# Antibody design review: a DUF5348 domain-containing protein

The target's only tryptophan lay at the end of a helix, just after a lysine and an arginine, within the site covered by an antibody Fv. The target was a DUF5348 domain-containing protein from Bacillota.

Target sequence: MKMEIVHEQLKRWGELVIRTEGGQTFELHLGDTTFDYEKRVFSFRASGAEFVIDGDCVESIEMHFSGVED

Starting Fv: VH: EVQLQQSGPVLVKPGASVKISCKASGYTISYNAIHWVRQSNGKSLEWIGRIIPSSGDTSYKHNFKDKASLTVDKSSSTAYMELHSLTSEDSAVYYCARGRLDYWGQGTTLTVSS VL: QAVVTQESALTTSPGETVTLTCRSSTGALTRANDVNWVQEKPDHLFTGLIAGTDYRFPGVPARFSGSLIGDKAALTITGAQTEDEAIYFCALLQGGSVVFGGGTKLTVL

The two are predicted to dock like this:
Amino acid sequence: MKMEIVHEQLKRWGELVIRTEGGQTFELHLGDTTFDYEKRVFSFRASGAEFVIDGDCVESIEMHFSGVED
Amino acid sequence: EVQLQQSGPVLVKPGASVKISCKASGYTISYNAIHWVRQSNGKSLEWIGRIIPSSGDTSYKHNFKDKASLTVDKSSSTAYMELHSLTSEDSAVYYCARGRLDYWGQGTTLTVSS
Amino acid sequence: QAVVTQESALTTSPGETVTLTCRSSTGALTRANDVNWVQEKPDHLFTGLIAGTDYRFPGVPARFSGSLIGDKAALTITGAQTEDEAIYFCALLQGGSVVFGGGTKLTVL
Repeated sequence: MKMEIVHEQLKRWGELVIRTEGGQTFELHLGDTTFDYEKRVFSFRASGAEFVIDGDCVESIEMHFSGVED
Repeated sequence: EVQLQQSGPVLVKPGASVKISCKASGYTISYNAIHWVRQSNGKSLEWIGRIIPSSGDTSYKHNFKDKASLTVDKSSSTAYMELHSLTSEDSAVYYCARGRLDYWGQGTTLTVSS
Repeated sequence: QAVVTQESALTTSPGETVTLTCRSSTGALTRANDVNWVQEKPDHLFTGLIAGTDYRFPGVPARFSGSLIGDKAALTITGAQTEDEAIYFCALLQGGSVVFGGGTKLTVL
């Protein structure tokens, strides 16, 4: 999916769980995730590492409902 | 409905430590970061740090690294901020806020009196 | 270290459109940045208005909108109301941290 969709959902929910085409899952947080629209990548830190993800490789996103509807 | 309920006002002497609580209700605390912010003298806001409750990962403003310690007890849906080695400069109102800054606690007034 | 700058005070009248701005010392704010807007009403009542520059939270009146204008983030109140008299903070969320602006006191006369 397009990186813009990932960013828009992250603004809306504050937190996302993404799945990449390679089957990895990551938790993204608004303000912790850096989007680079020129290079089409996004990056974040987790587990003592920095991850750089191809912005178009996200297969699915999971948003957690917390009893607050849009 | 989402609510962040903070512990009551605190009066302490210089050198003390205090622990401020922030109880989340109306959502699962693990689904969002918790930010801590202070406001001195009714003026600008100063970000202290944030905790990601699912992992326990923390991030602090540089000048608060040795001043503040953030924790979460997921079983009680409560975030905590412990402040160490207090001085009169630490007198302020302290807030917790949910990760997109949509919901804020009511504030906890800390007075450090010499 | 980024410094985030806002107008210190603005005055408007009921029914008028007013725009508050938010600027970063490190450069232009773009769609890659996340700028949140927060309202402080009397007795320390803080409420989020906008996340990620342009997303208005559910329950926030439609007269509030967030955008980019030139190199700045902006909060626009279209048809200001007397209850909008408050202090408005912008917040730049970046690298796991938050930088607040100094706040704009909006007076509605």

All structures and binding changes were predicted and scored by computer, with nothing measured at the bench. Numbering is sequential along each chain, and the parent sequence means the best design at the time.

## Round 1

Heavy-chain Thr28Tyr, light-chain Arg31Phe and light-chain Pro58Asn came first. On the target, the threonine had grazed Ser66, the arginine had paired with Glu4 and leaned on Tyr37, and the proline had touched Asp70. The variant was inferior by the score. Tyrosine packed against Ser66, but both light-chain contacts faded, and the lost salt bridge probably mattered.

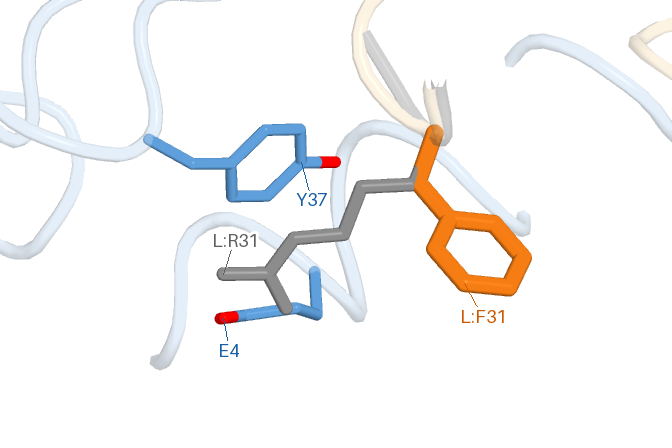
Light-chain Arg31Phe by target Glu4 and Tyr37, with the old side chain gray, the new one orange and the target blue. Each close-up shows one of several predicted models, with close polar atoms joined by dashes; the text goes by what most predictions agree on, which may be fewer bonds.

## Round 2

Heavy-chain Ser54Thr altered a hydrogen-bond partner of target Glu27, while light-chain Leu93Arg replaced a leucine resting on target Leu30 and Gly31. The modelled interface deteriorated sharply. Threonine kept the hydrogen bond and arginine bonded to the Leu30 backbone, but burying a charge there may have been costly.

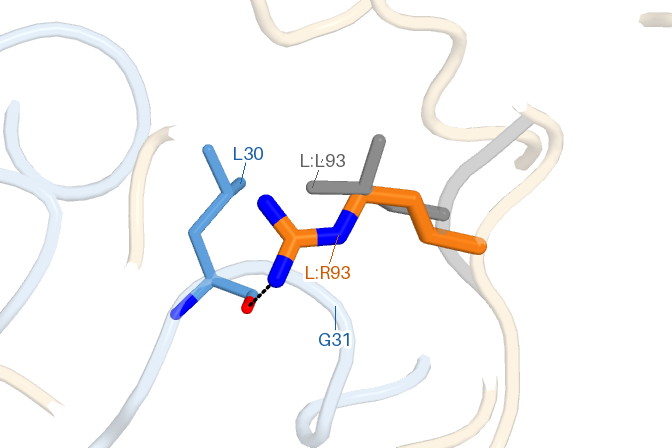
Light-chain Leu93Arg beside target Leu30 and Gly31.

## Round 3

Heavy-chain Tyr27Phe changed a ring lying against target Ser66, and light-chain Ala51Gly trimmed a framework residue grazing target Lys11 and Leu30. The pair was predicted to be harmless, without gain, and was not kept. Phenylalanine still met Ser66, suggesting a dispensable hydroxyl, although heavy-chain Arg100 lost its packing against target Trp13.

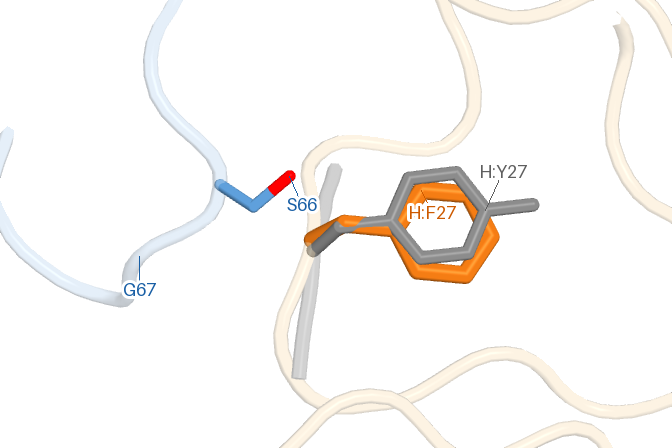
Heavy-chain Tyr27Phe near target Ser66 and Gly67.

## Round 4

Heavy-chain Tyr31Ser and Arg100Leu accompanied light-chain Gly96Leu. The tyrosine had touched target His64, the arginine had bonded to the target Arg12 backbone and covered Trp13, and the glycine had bonded to target Gly31. The variant was far inferior by the score and could not be placed reliably. Leucine's inability to replace the arginine's hydrogen bond was one possible cause.

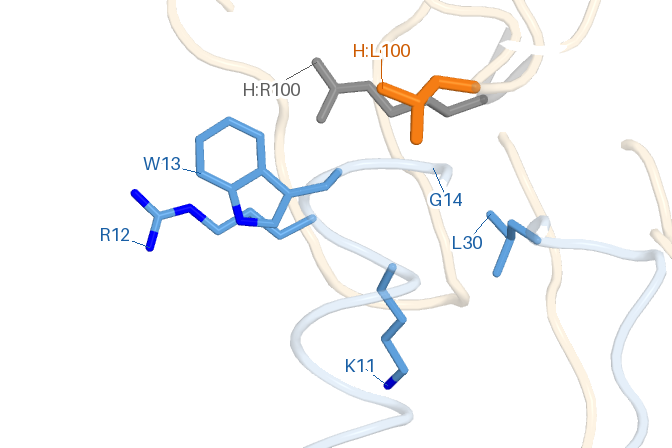
Heavy-chain Arg100Leu near target Arg12, Trp13 and Gly14.

## Round 5

Heavy-chain Ser54Ala and light-chain Asp34Ile replaced hydrogen-bond partners of target Glu27 and His7, respectively. Light-chain Tyr55Arg changed a ring lying on target Lys11 and Arg12. Together they were predicted to be very harmful, leaving the binding mode uncertain. Lost hydrogen bonds and repulsion between positive charges could both have contributed.

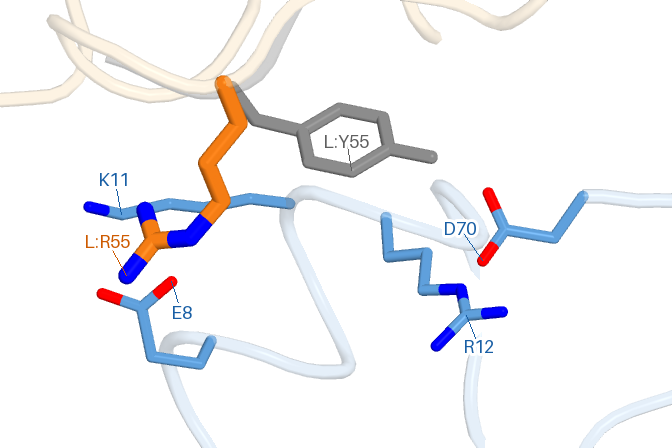
Light-chain Tyr55Arg, overlaid on the parent's pose, near target Lys11 and Arg12.

## Round 6

Heavy-chain Tyr31Leu changed the contact with target His64, and light-chain Gln94His a residue skimming target Gly31. The modelled interface held about level, and the parent sequence stayed. Leucine still packed against His64, so a ring seemed unnecessary, while the new histidine remained peripheral.

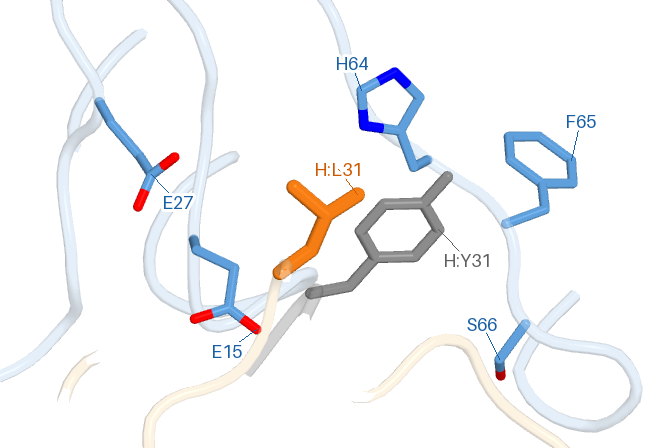
Heavy-chain Tyr31Leu among target Glu15, Glu27 and His64.

## Round 7

Light-chain Gly52Tyr replaced a glycine whose backbone bonded to target Lys11, and light-chain Leu93Met altered the packing against target Leu30 and Gly31. The result was far inferior by the score. No dependable complex emerged, perhaps because the ring did not fit where glycine had been.

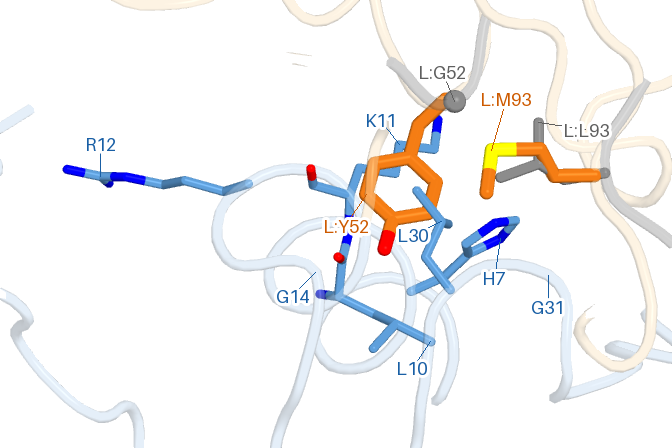
Light-chain Gly52Tyr and Leu93Met, overlaid on the parent's pose, near target Lys11 and Leu30.

## Round 8

Heavy-chain Ile52Val shortened a side chain against target His29, and light-chain Tyr55Arg again replaced the ring on target Lys11 and Arg12. The modelled interface deteriorated greatly, with no trustworthy placement. This second setback with arginine beside two basic residues suggested repulsion, though the substitution was never tested alone.

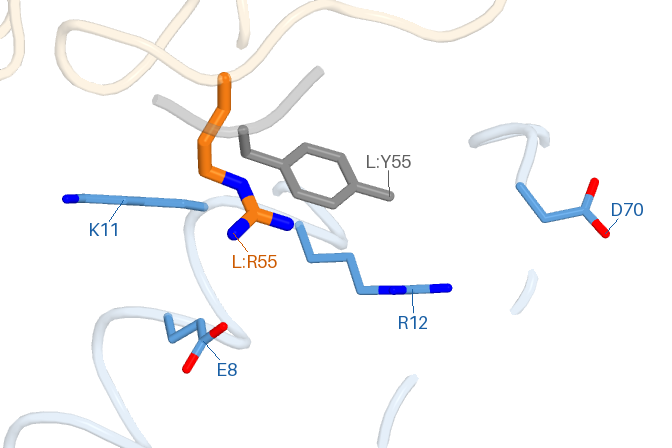
Light-chain Tyr55Arg with target Glu8, Lys11 and Arg12.

## Round 9

Heavy-chain Asn32Leu joined light-chain Tyr55Ile and Gly95Ser. On the target, the asparagine had brushed Trp13 and Gly14, the tyrosine had covered Lys11 and Arg12, and the glycine had shared a backbone hydrogen bond with Gly31. The combination was predicted to be severely harmful. No reliable contacts remained to show which substitution was responsible.

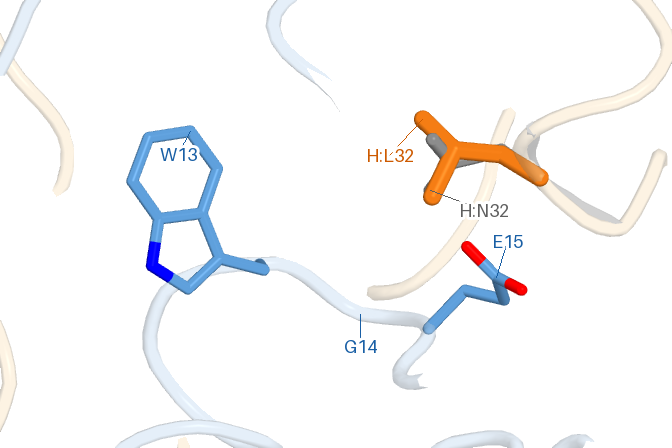
Heavy-chain Asn32Leu, overlaid on the parent's pose, near target Trp13 and Gly14.

## Round 10

Light-chain Leu93Lys and Gly95Asp put charges into CDR-L3, where the leucine had contacted target Leu30 and the glycine had bonded to target Gly31. By the score, this was far inferior. The Fv's position became uncertain, plausibly because charges would have to shed water to enter that close contact.

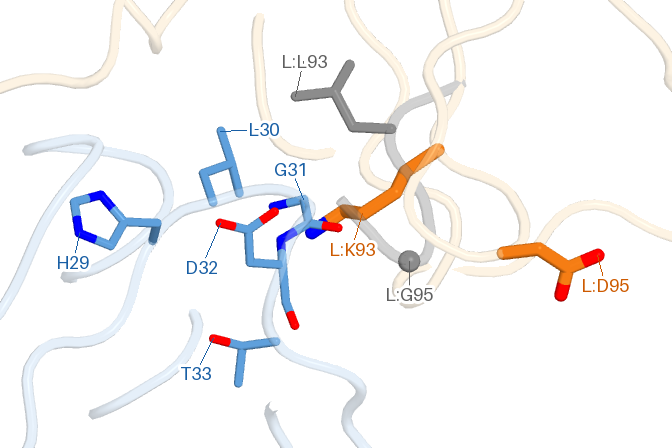
Light-chain Leu93Lys and Gly95Asp, overlaid on the parent's pose, near target Leu30, Gly31 and Asp32.

## Round 11

Heavy-chain Arg100His came with light-chain Gly52Trp and Leu93Trp. The old residues had engaged target Arg12 through Gly14, Lys11, and Leu30 with Gly31, respectively. The modelled interface deteriorated badly, and no convincing arrangement was found. Three new rings may have overcrowded the site.

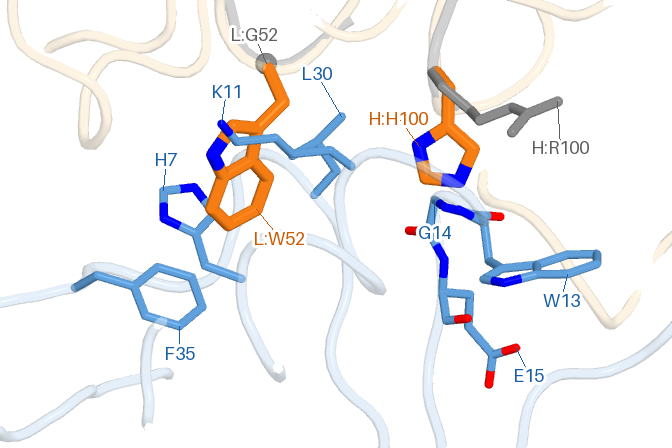
Heavy-chain Arg100His and light-chain Gly52Trp, overlaid on the parent's pose, near target Lys11 and Trp13.

## Round 12

Heavy-chain Arg50Lys changed the salt-bridge partner of target Asp32, and light-chain Gly96Ser a backbone partner of target Gly31. The pair was predicted to be harmful. Both interactions survived and serine added a hydrogen bond to Asp32, so the contacts did not explain the decline.

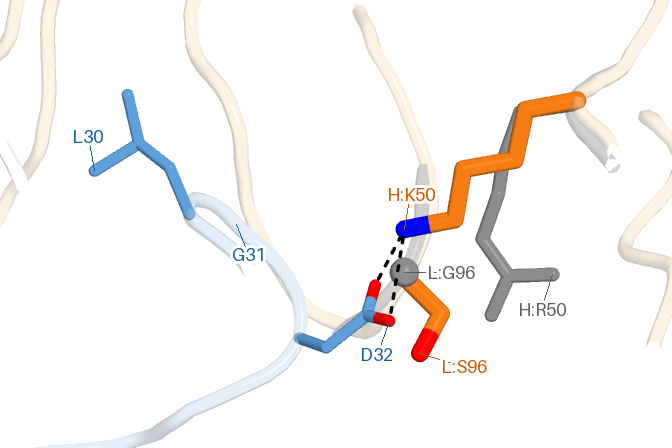
Light-chain Gly96Ser and heavy-chain Arg50Lys beside target Gly31 and Asp32.

## Round 13

Heavy-chain Tyr31Arg and Arg100Gln were combined with light-chain Gly96Ala. The old residues had contacted target His64, Arg12 through Gly14, and Gly31, respectively. The variant was superior by the score and became the parent sequence.

Heavy-chain Arg31 retained target His64, reached Glu15 and formed a salt bridge with Glu27. Glutamine bonded to the backbones of target Lys11 and Arg12 while still covering Trp13 and Gly14. Alanine kept the backbone bond and added packing against target Asp32. Moving positive charge from a basic patch to an acidic one probably helped, though no substitution was isolated.

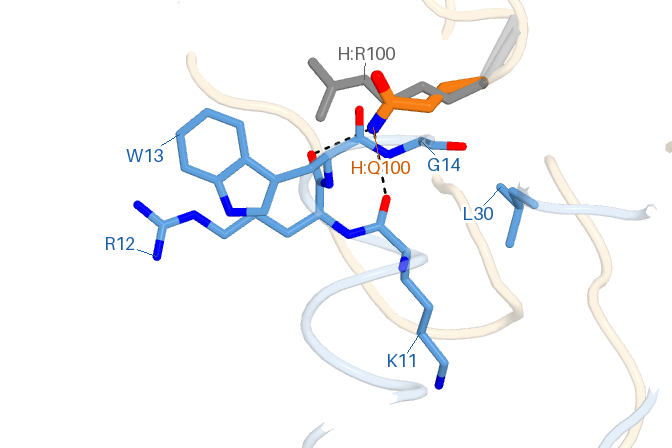
Heavy-chain Arg100Gln beside target Lys11, Arg12, Trp13 and Gly14.

## Round 14

Heavy-chain Tyr27Leu replaced the ring on target Ser66, and light-chain Tyr55Ile the ring on target Lys11 and Arg12. The modelled interface improved, and both were carried forward. Leucine only grazed target Ser66 through Val68, isoleucine preserved the packing, and heavy-chain Arg31 gained a hydrogen bond to target His64, possibly as CDR-H1 resettled. The loss in round 9 therefore seemed more likely to stem from its other substitutions.

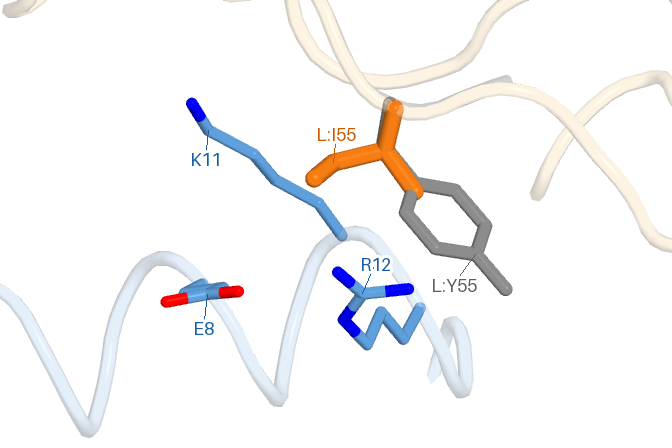
Light-chain Tyr55Ile near target Glu8, Lys11 and Arg12.

## Round 15

Light-chain Asn36Leu changed a marginal contact with target Leu30, and light-chain Gly52Ser the backbone partner of target Lys11. They were predicted to be very harmful, and the complex could not be modelled reliably. Even serine may have been too large there, although losing the asparagine could also have mattered.

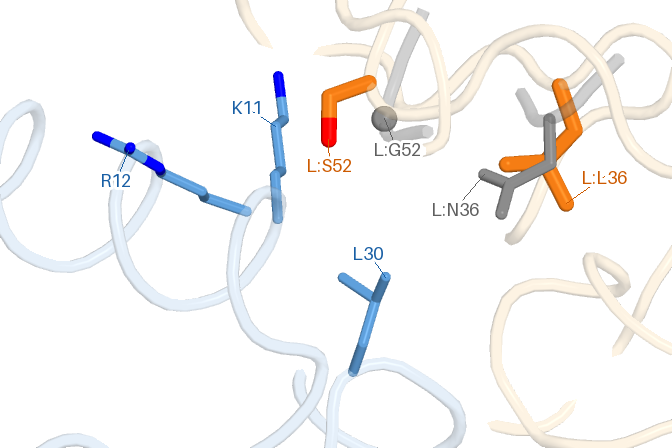
Light-chain Gly52Ser and Asn36Leu near target Lys11, Arg12 and Leu30.

## Round 16

Heavy-chain Ser54Gln replaced the serine bonded to target Glu27, while light-chain Phe57Leu changed a residue without lasting target contact. Superior by the score, the pair was kept. Glutamine packed against Glu27 without the hydrogen bond, and leucine made no persistent contact, leaving the source of the gain unclear.

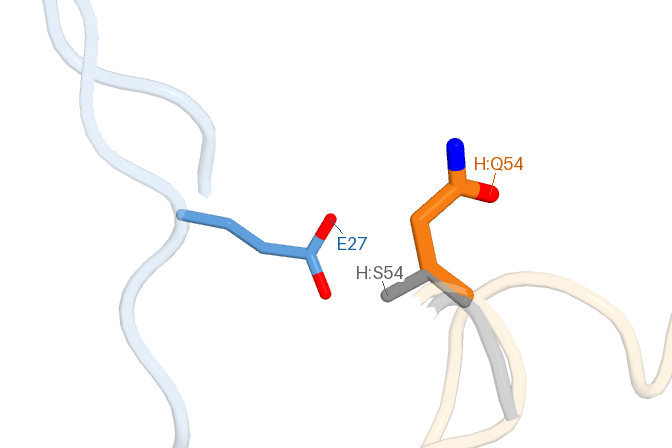
Heavy-chain Ser54Gln beside target Glu27.

## The resulting design

The best design came from round 16 and was far superior to the start by the score, with a confidently predicted interface. It carried heavy-chain Tyr27Leu, Tyr31Arg, Ser54Gln and Arg100Gln, and light-chain Tyr55Ile, Phe57Leu and Gly96Ala.

Final Fv: VH: EVQLQQSGPVLVKPGASVKISCKASGLTISRNAIHWVRQSNGKSLEWIGRIIPQSGDTSYKHNFKDKASLTVDKSSSTAYMELHSLTSEDSAVYYCARGQLDYWGQGTTLTVSS VL: QAVVTQESALTTSPGETVTLTCRSSTGALTRANDVNWVQEKPDHLFTGLIAGTDIRLPGVPARFSGSLIGDKAALTITGAQTEDEAIYFCALLQGASVVFGGGTKLTVL

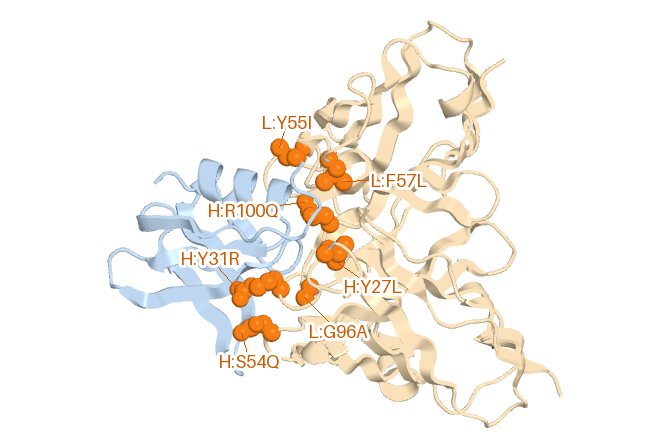
The final complex, with the target pale blue, the Fv pale orange and the substituted side chains as orange spheres.

## What the predictions favored

At the target's Lys11, Arg12 and Trp13, the predictions favored a neutral hydrogen-bonding residue, heavy-chain Gln100, alongside light-chain Gly52, acidic Asp54 and aliphatic Ile55. The target loop from Leu30 to Asp32 suited nonpolar light-chain Leu93, backbone bonds from small light-chain Gly95 and Ala96, and a salt bridge from heavy-chain Arg50.

Around these, heavy-chain Arg31 paired with target Glu15 and Glu27, light-chain Arg31 with target Glu4, and light-chain Asp34 with target His7. Heavy-chain Ile52 and Gln54 supplied packing against target His29 and Glu27.

The predictions disfavored variants that enlarged light-chain Gly52, put arginine at light-chain position 55, or replaced light-chain Leu93 or Gly95. Each of these warnings rested on combined substitutions, so none established a single cause.